# A nanobody against a hemerythrin-like domain

The starting design was a nanobody seated against a mostly helical face of a hemerythrin-like domain-containing protein from Pseudomonadota. All structures and binding changes here were computed, not measured.

Target: MSTIVDFLGADHRACDDLFASAEAAAAQKNWDSARTLFTRFHEAMEHHLTMEEEVLFPAFEKRPGMAAGPTQVMRSEHVQMRGLMDDMANAVAASNRDGYLGLSETLNMLMQQHNLKEENMLYPMSDQVLNSERDGLIRTMEGMAR

Starting design: QLQLVESGGGLVQPGGSLRLSCEASGFISGRYISGWYRQAPGKQRELVAFILDSGTTNYADSVKGRFTISRDNAKNTVYLQMNSLRPEDTAIYYCAKFIIYYAGGILSSPLYWGKGTPVTVSS

Numbering runs sequentially along each chain. The binder's Leu47, Phe50 and Leu52 covered a patch formed by the target's Met66, Pro124, Met125, Gln128 and Val129. In CDR3, the third binding loop, Phe98 lay among the target's Pro70, Val73, Lys117 and Met121, while Ser109 hydrogen-bonded to the target's Glu77 and Lys117.

## The base of CDR3 and the methionine patch

The predicted outcome for phenylalanine 98 to leucine, compared with the start, was a gain. The smaller side chain kept target Lys117 and Met121 but gave up Pro70 and Val73, and binder Leu111 now reached Met121. Removing the ring may have let its neighbours settle. Leu98 was carried forward.

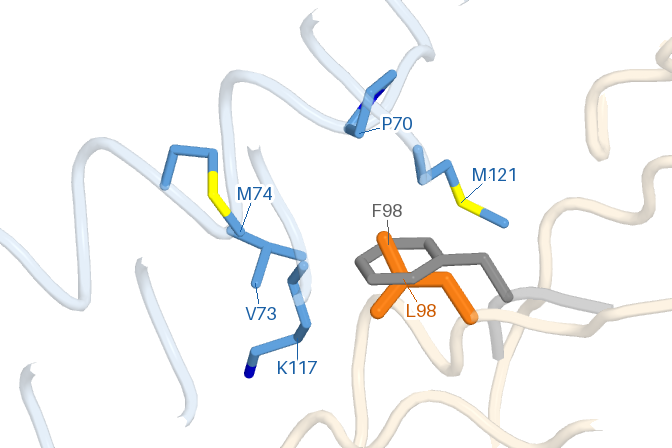
Phenylalanine 98 (gray) to leucine (orange), with target Pro70, Val73, Lys117 and Met121 in blue. The close-ups each come from a single predicted structure, whose polar contacts are dashed; the discussion ignores those that don't recur across predictions.

In this binder, phenylalanine 50 to valine, tyrosine 101 to glutamine and leucine 107 to phenylalanine sharply reduced modelled binding. Phe50 had spanned target Met66, Met125, Gln128 and Val129, whereas valine reached only Met125. Phe107 gained target Gln72 and Val73, and position 101 had no lasting contact either way. The shrunken cover at 50 was a likely cause, though not isolated.

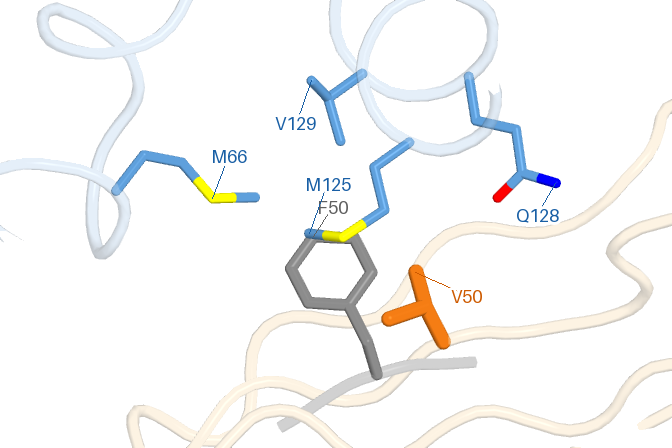
Phenylalanine 50 to valine, with target Met66, Met125, Gln128 and Val129.

All told, the leucine 111 to proline mutant was predicted to bind about as well as the best design so far. Proline retained target Lys117 and Met121 and added Leu116, but binder Ser109 lost its backbone hydrogen bond to Lys117, and Leu98 left Met121. These changes may have cancelled out, and leucine stayed.

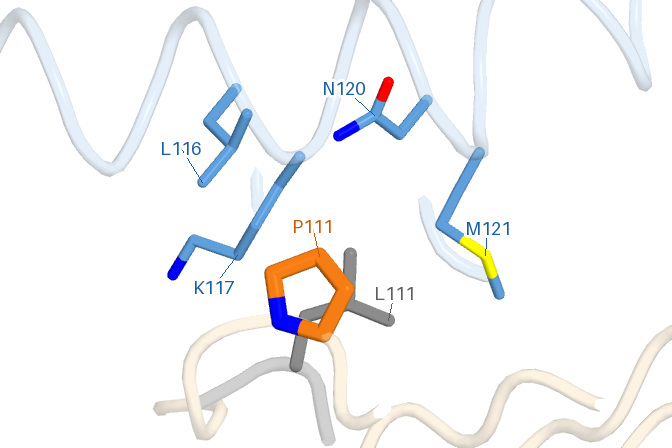
Leucine 111 to proline, with target Leu116, Lys117 and Met121.

For leucine 111 to glutamine, the computed result was a large loss. Leucine had rested against target Lys117 and Met121, but the mutant could not be placed reliably. Since proline was tolerated, the position probably preferred a nonpolar side chain to an amide.

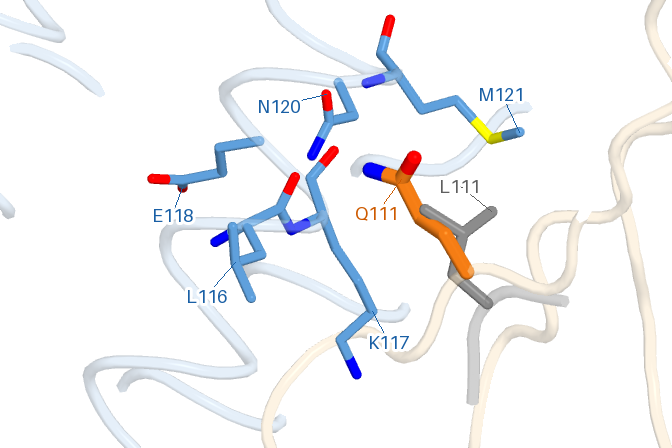
Leucine 111 to glutamine, laid onto the earlier pose beside target Lys117 and Met121.

## CDR1 and the neighbouring CDR3 loop

Isoleucine 33 to aspartate with serine 109 to arginine greatly weakened predicted binding. Ile33 had touched target Gly69 and Pro70, and Ser109 had met Val73 and Lys117. No dependable arrangement emerged, so a charge near a nonpolar surface and a long cation near Lys117 were only possible explanations.

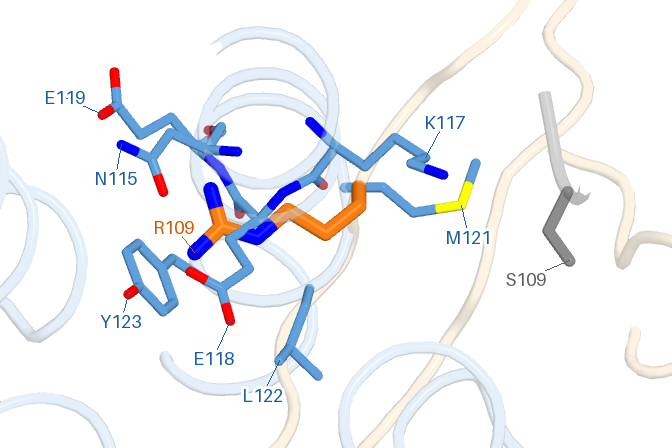
Serine 109 to arginine, laid onto the earlier pose beside target Lys117, Glu118 and Met121.

The mutant combining isoleucine 33 to phenylalanine, isoleucine 99 to leucine and tyrosine 101 to asparagine was expected to bind more strongly. Position 33 shifted from target Gly69 and Pro70 to Met121 and Met125, whose flexible, sulfur-containing side chains suit aromatic rings. Binder Ile100 took over Gly69 and Pro70. Positions 99 and 101 made no lasting contact, but their share could not be separated. All three mutations were kept.

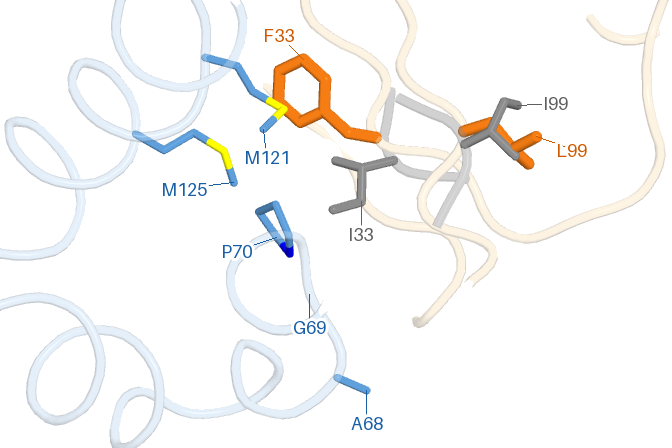
Isoleucine 33 to phenylalanine and isoleucine 99 to leucine, with target Pro70, Met121 and Met125.

Against this new best design so far, isoleucine 100 to valine was a predicted loss. Isoleucine had covered target Gly69, Pro70 and Val73. Valine, one carbon smaller, held none of them steadily, suggesting that reach mattered.

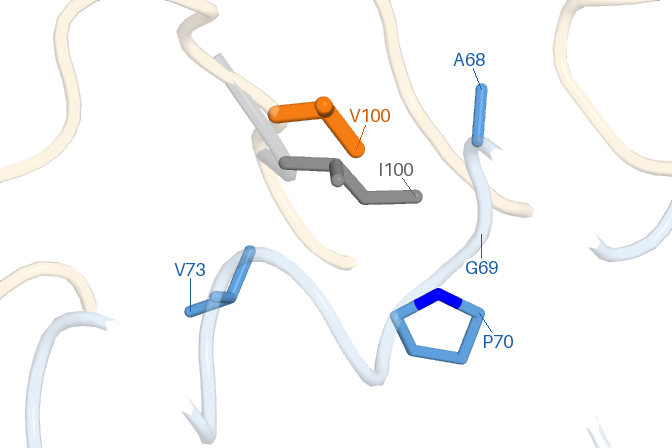
Isoleucine 100 to valine, with target Gly69, Pro70 and Val73.

Phenylalanine 33 to tryptophan with leucine 98 to isoleucine reduced computed binding. Tryptophan kept target Met121, left Met125 and spread over Gly69, Pro70 and Val73, while binder Ile100 lost Gly69 and Pro70. Ile98 kept leucine's partners. The larger ring may have competed with its neighbour, although either mutation could have been responsible.

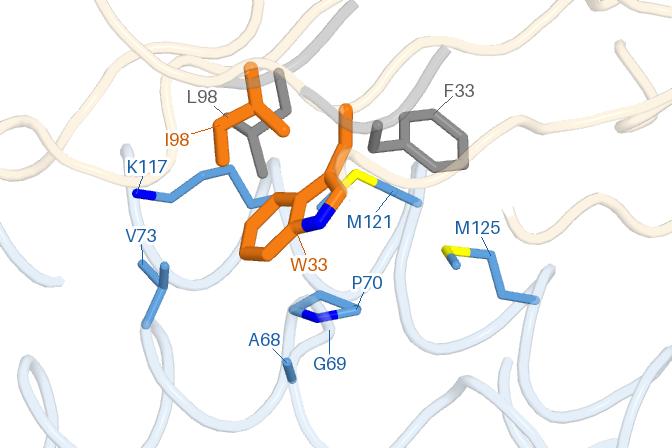
Phenylalanine 33 to tryptophan and leucine 98 to isoleucine, with target Gly69, Pro70 and Met121.

## CDR3 and the polar edge

Overall, the mutant with isoleucine 106 to threonine and serine 108 to histidine was predicted to bind more weakly. In the best design so far, Ser108 had hydrogen-bonded to target Glu77 and Lys117, whereas histidine merely grazed Glu77. Position 106 lost a faint contact with target Gln80. The missing hydrogen bonds seemed the likelier cost.

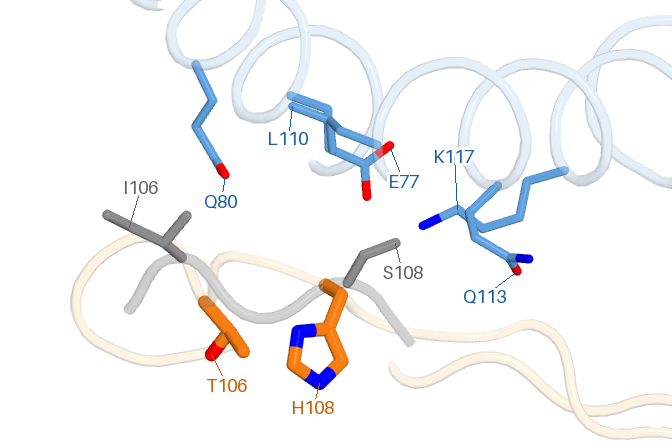
Serine 108 to histidine and isoleucine 106 to threonine, with target Glu77, Gln80 and Lys117.

The modelled outcome for leucine 99 to valine with proline 110 to aspartate was a gain. Proline had brushed target Gln113, and aspartate instead brushed Lys117, perhaps with some charge attraction. Position 99 stayed off the target. Elsewhere, binder Leu52 gained target Met66 and Gly69, and Asn58 regained a hydrogen bond to target Gln128, while Ile100 lost Gly69 and Pro70. These shifts gave no single explanation. Both mutations were carried forward.

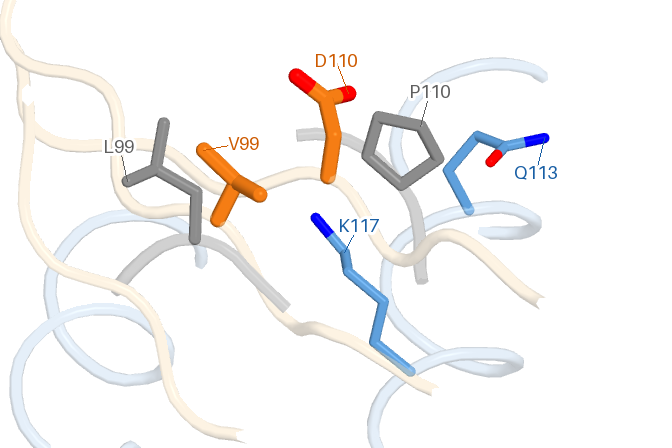
Proline 110 to aspartate and leucine 99 to valine, with target Gln113 and Lys117.

In this binder, changing leucine 98 to phenylalanine again sharply reduced predicted binding. The ring added target Pro70 and Lys117 to Met121, but binder Ser109 lost its hydrogen bond to target Glu77. Extra bulk apparently disturbed a more valuable interaction nearby.

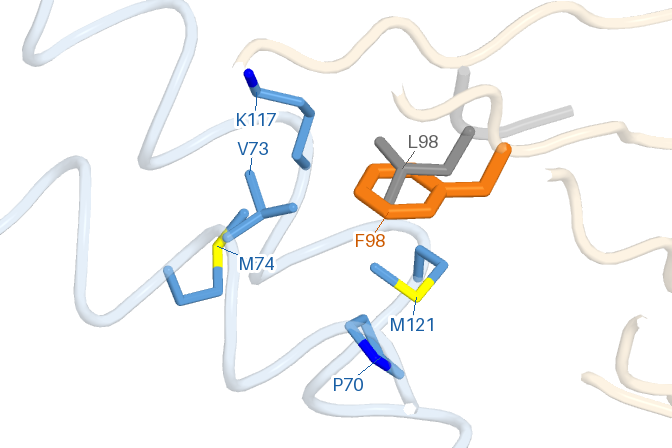
Leucine 98 to phenylalanine, with target Pro70, Lys117 and Met121.

## Around the target's Glu77, Lys117 and Met121

The mutant carrying aspartate 53 to asparagine and serine 109 to glutamate was computed to bind far more weakly. Serine had hydrogen-bonded to both target Glu77 and Lys117. Glutamate formed a salt bridge with Lys117 but brought its negative charge close to Glu77, and that repulsion plausibly outweighed the attraction. Position 53 had no stable contact before or after.

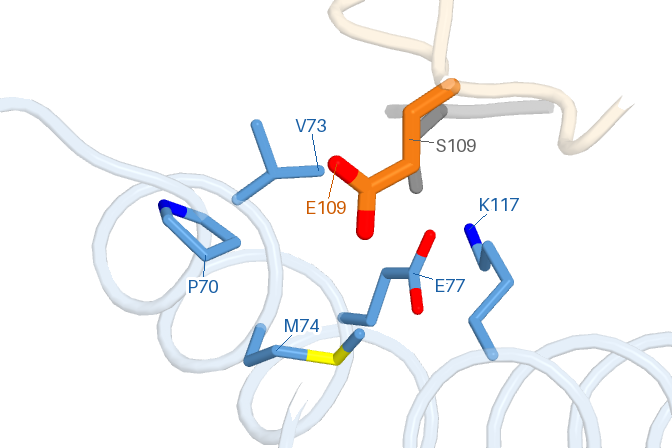
Serine 109 to glutamate, with target Val73, Glu77 and Lys117.

For serine 34 to isoleucine, serine 109 to tyrosine and leucine 111 to tryptophan, the prediction was a large loss. Ser109 had bridged target Glu77 and Lys117, Leu111 had touched Met121, and Ser34 had no steady partner. Three larger side chains may have crowded the site, but the mutant's placement was too uncertain to tell.

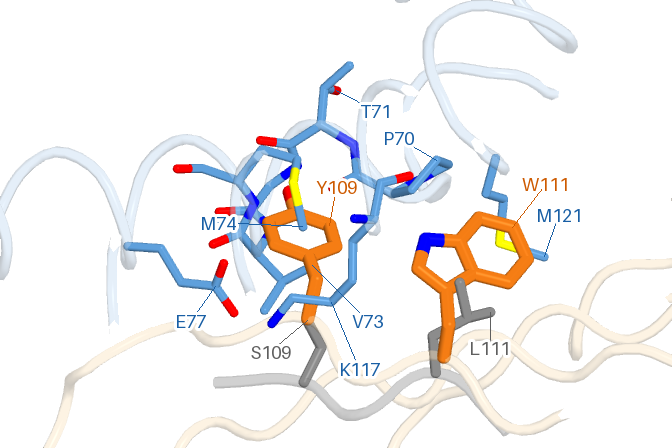
Serine 109 to tyrosine and leucine 111 to tryptophan, laid onto the earlier pose beside target Glu77, Lys117 and Met121.

Together, tyrosine 59 to leucine, leucine 98 to glutamine and serine 109 to histidine greatly reduced modelled binding. Histidine touched target Val73 and kept the backbone bond to Lys117, but serine's side-chain hydrogen bonds were gone. Gln98 set a polar residue against target Met121, while position 59 still only skimmed Gln128. Either CDR3 mutation could have been costly.

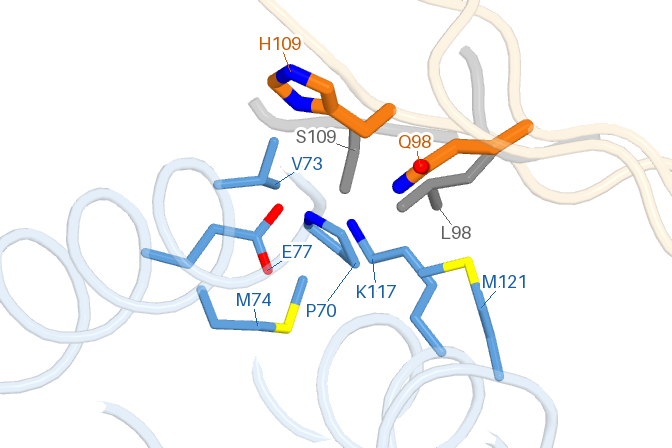
Serine 109 to histidine and leucine 98 to glutamine, with target Glu77, Lys117 and Met121.

The single mutant leucine 98 to isoleucine was expected to bind more weakly. Both isomers contacted target Met121. Binder Tyr37 gained that methionine too, while Leu52 lost target Gly69. Isoleucine branches closer to the backbone, so shape, as well as size, seemed to matter here.

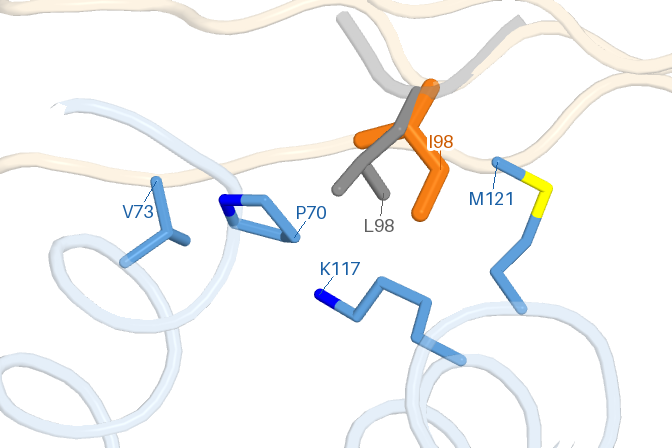
Leucine 98 to isoleucine, with target Pro70, Lys117 and Met121.

Relative to the best design so far, phenylalanine 33 to histidine, leucine 98 to aspartate and serine 109 to tyrosine gave a large predicted loss. Tyrosine spread across target Pro70, Val73, Met74, Lys117 and Met121 without replacing serine's side-chain bonds. Aspartate put a charge against Met121, and position 33 traded a light touch there for Gly69 and Pro70. Broader contact apparently could not offset mismatched chemistry.

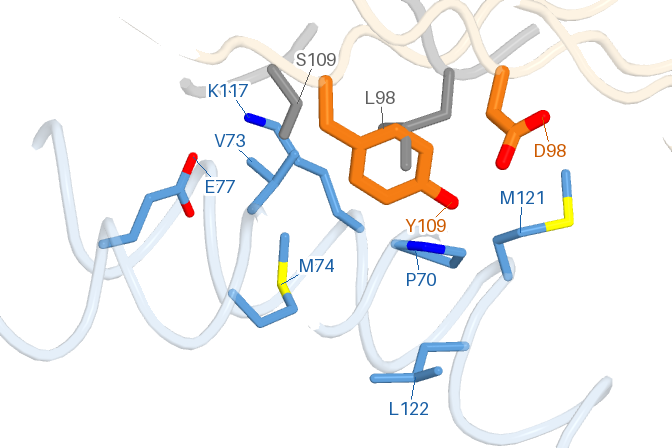
Serine 109 to tyrosine and leucine 98 to aspartate, with target Met74, Glu77, Lys117 and Met121.

Phenylalanine 50 to valine, threonine 56 to serine and serine 109 to glutamine steeply lowered computed binding. Valine again held only target Met125, position 56 let go of Gly65, and glutamine lay against Pro70, Val73, Met74 and Lys117 without serine's hydrogen bonds. Both the nonpolar patch and the polar edge suffered, so blame could not be apportioned.

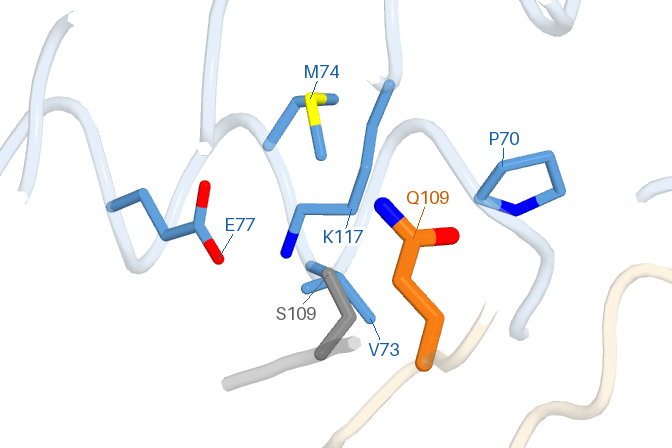
Serine 109 to glutamine, with target Val73, Met74, Glu77 and Lys117.

All told, the mutant with phenylalanine 33 to threonine and serine 109 to lysine was predicted to bind more weakly. Threonine contacted target Met121 and Met125, but lysine found no lasting partner, perhaps repelled by Lys117. Binder Ile106 and Leu107 newly reached target Leu110 and Met109, suggesting a shifted loop that may have softened the loss.

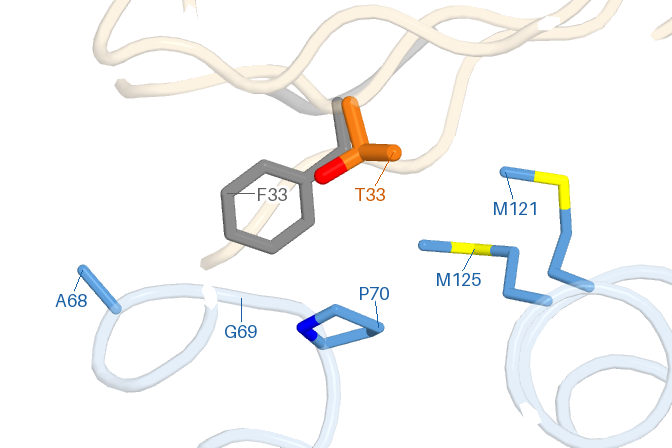
Phenylalanine 33 to threonine, with target Pro70, Met121 and Met125.

## The whole interface

The best design overall carried isoleucine 33 to phenylalanine, phenylalanine 98 to leucine, isoleucine 99 to valine, tyrosine 101 to asparagine and proline 110 to aspartate. It was predicted to bind far better than the start, with a confidently modelled interface.

Final design: QLQLVESGGGLVQPGGSLRLSCEASGFISGRYFSGWYRQAPGKQRELVAFILDSGTTNYADSVKGRFTISRDNAKNTVYLQMNSLRPEDTAIYYCAKLVINYAGGILSSDLYWGKGTPVTVSS

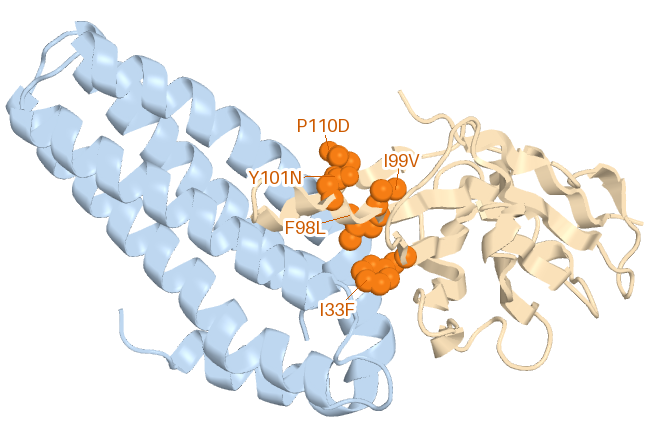
The final complex, with the target pale blue, the binder pale orange and side chains that differ from the start as orange spheres.

The predictions favored a fitted nonpolar surface beside a small polar anchor. The binder's Phe50, flanked by Leu47 and Leu52, covered the patch around target Met66 and Met125. Leucine at 98 and a nonpolar residue at 111 suited target Met121, and isoleucine at 100 reached Val73. The compact, neutral hydroxyl of Ser109 served both target Glu77 and Lys117. Tyr37 and Trp113, never varied, held target Asn120. Phe33 and Asp110 belonged to favorable combinations, though neither was tested alone.

The predictions argued against phenylalanine or isoleucine at 98, valine at 100 and glutamine at 111. With less certainty, because other mutations came along, they also disfavored shrinking position 50, making 98 polar, and putting anything large or charged at 109.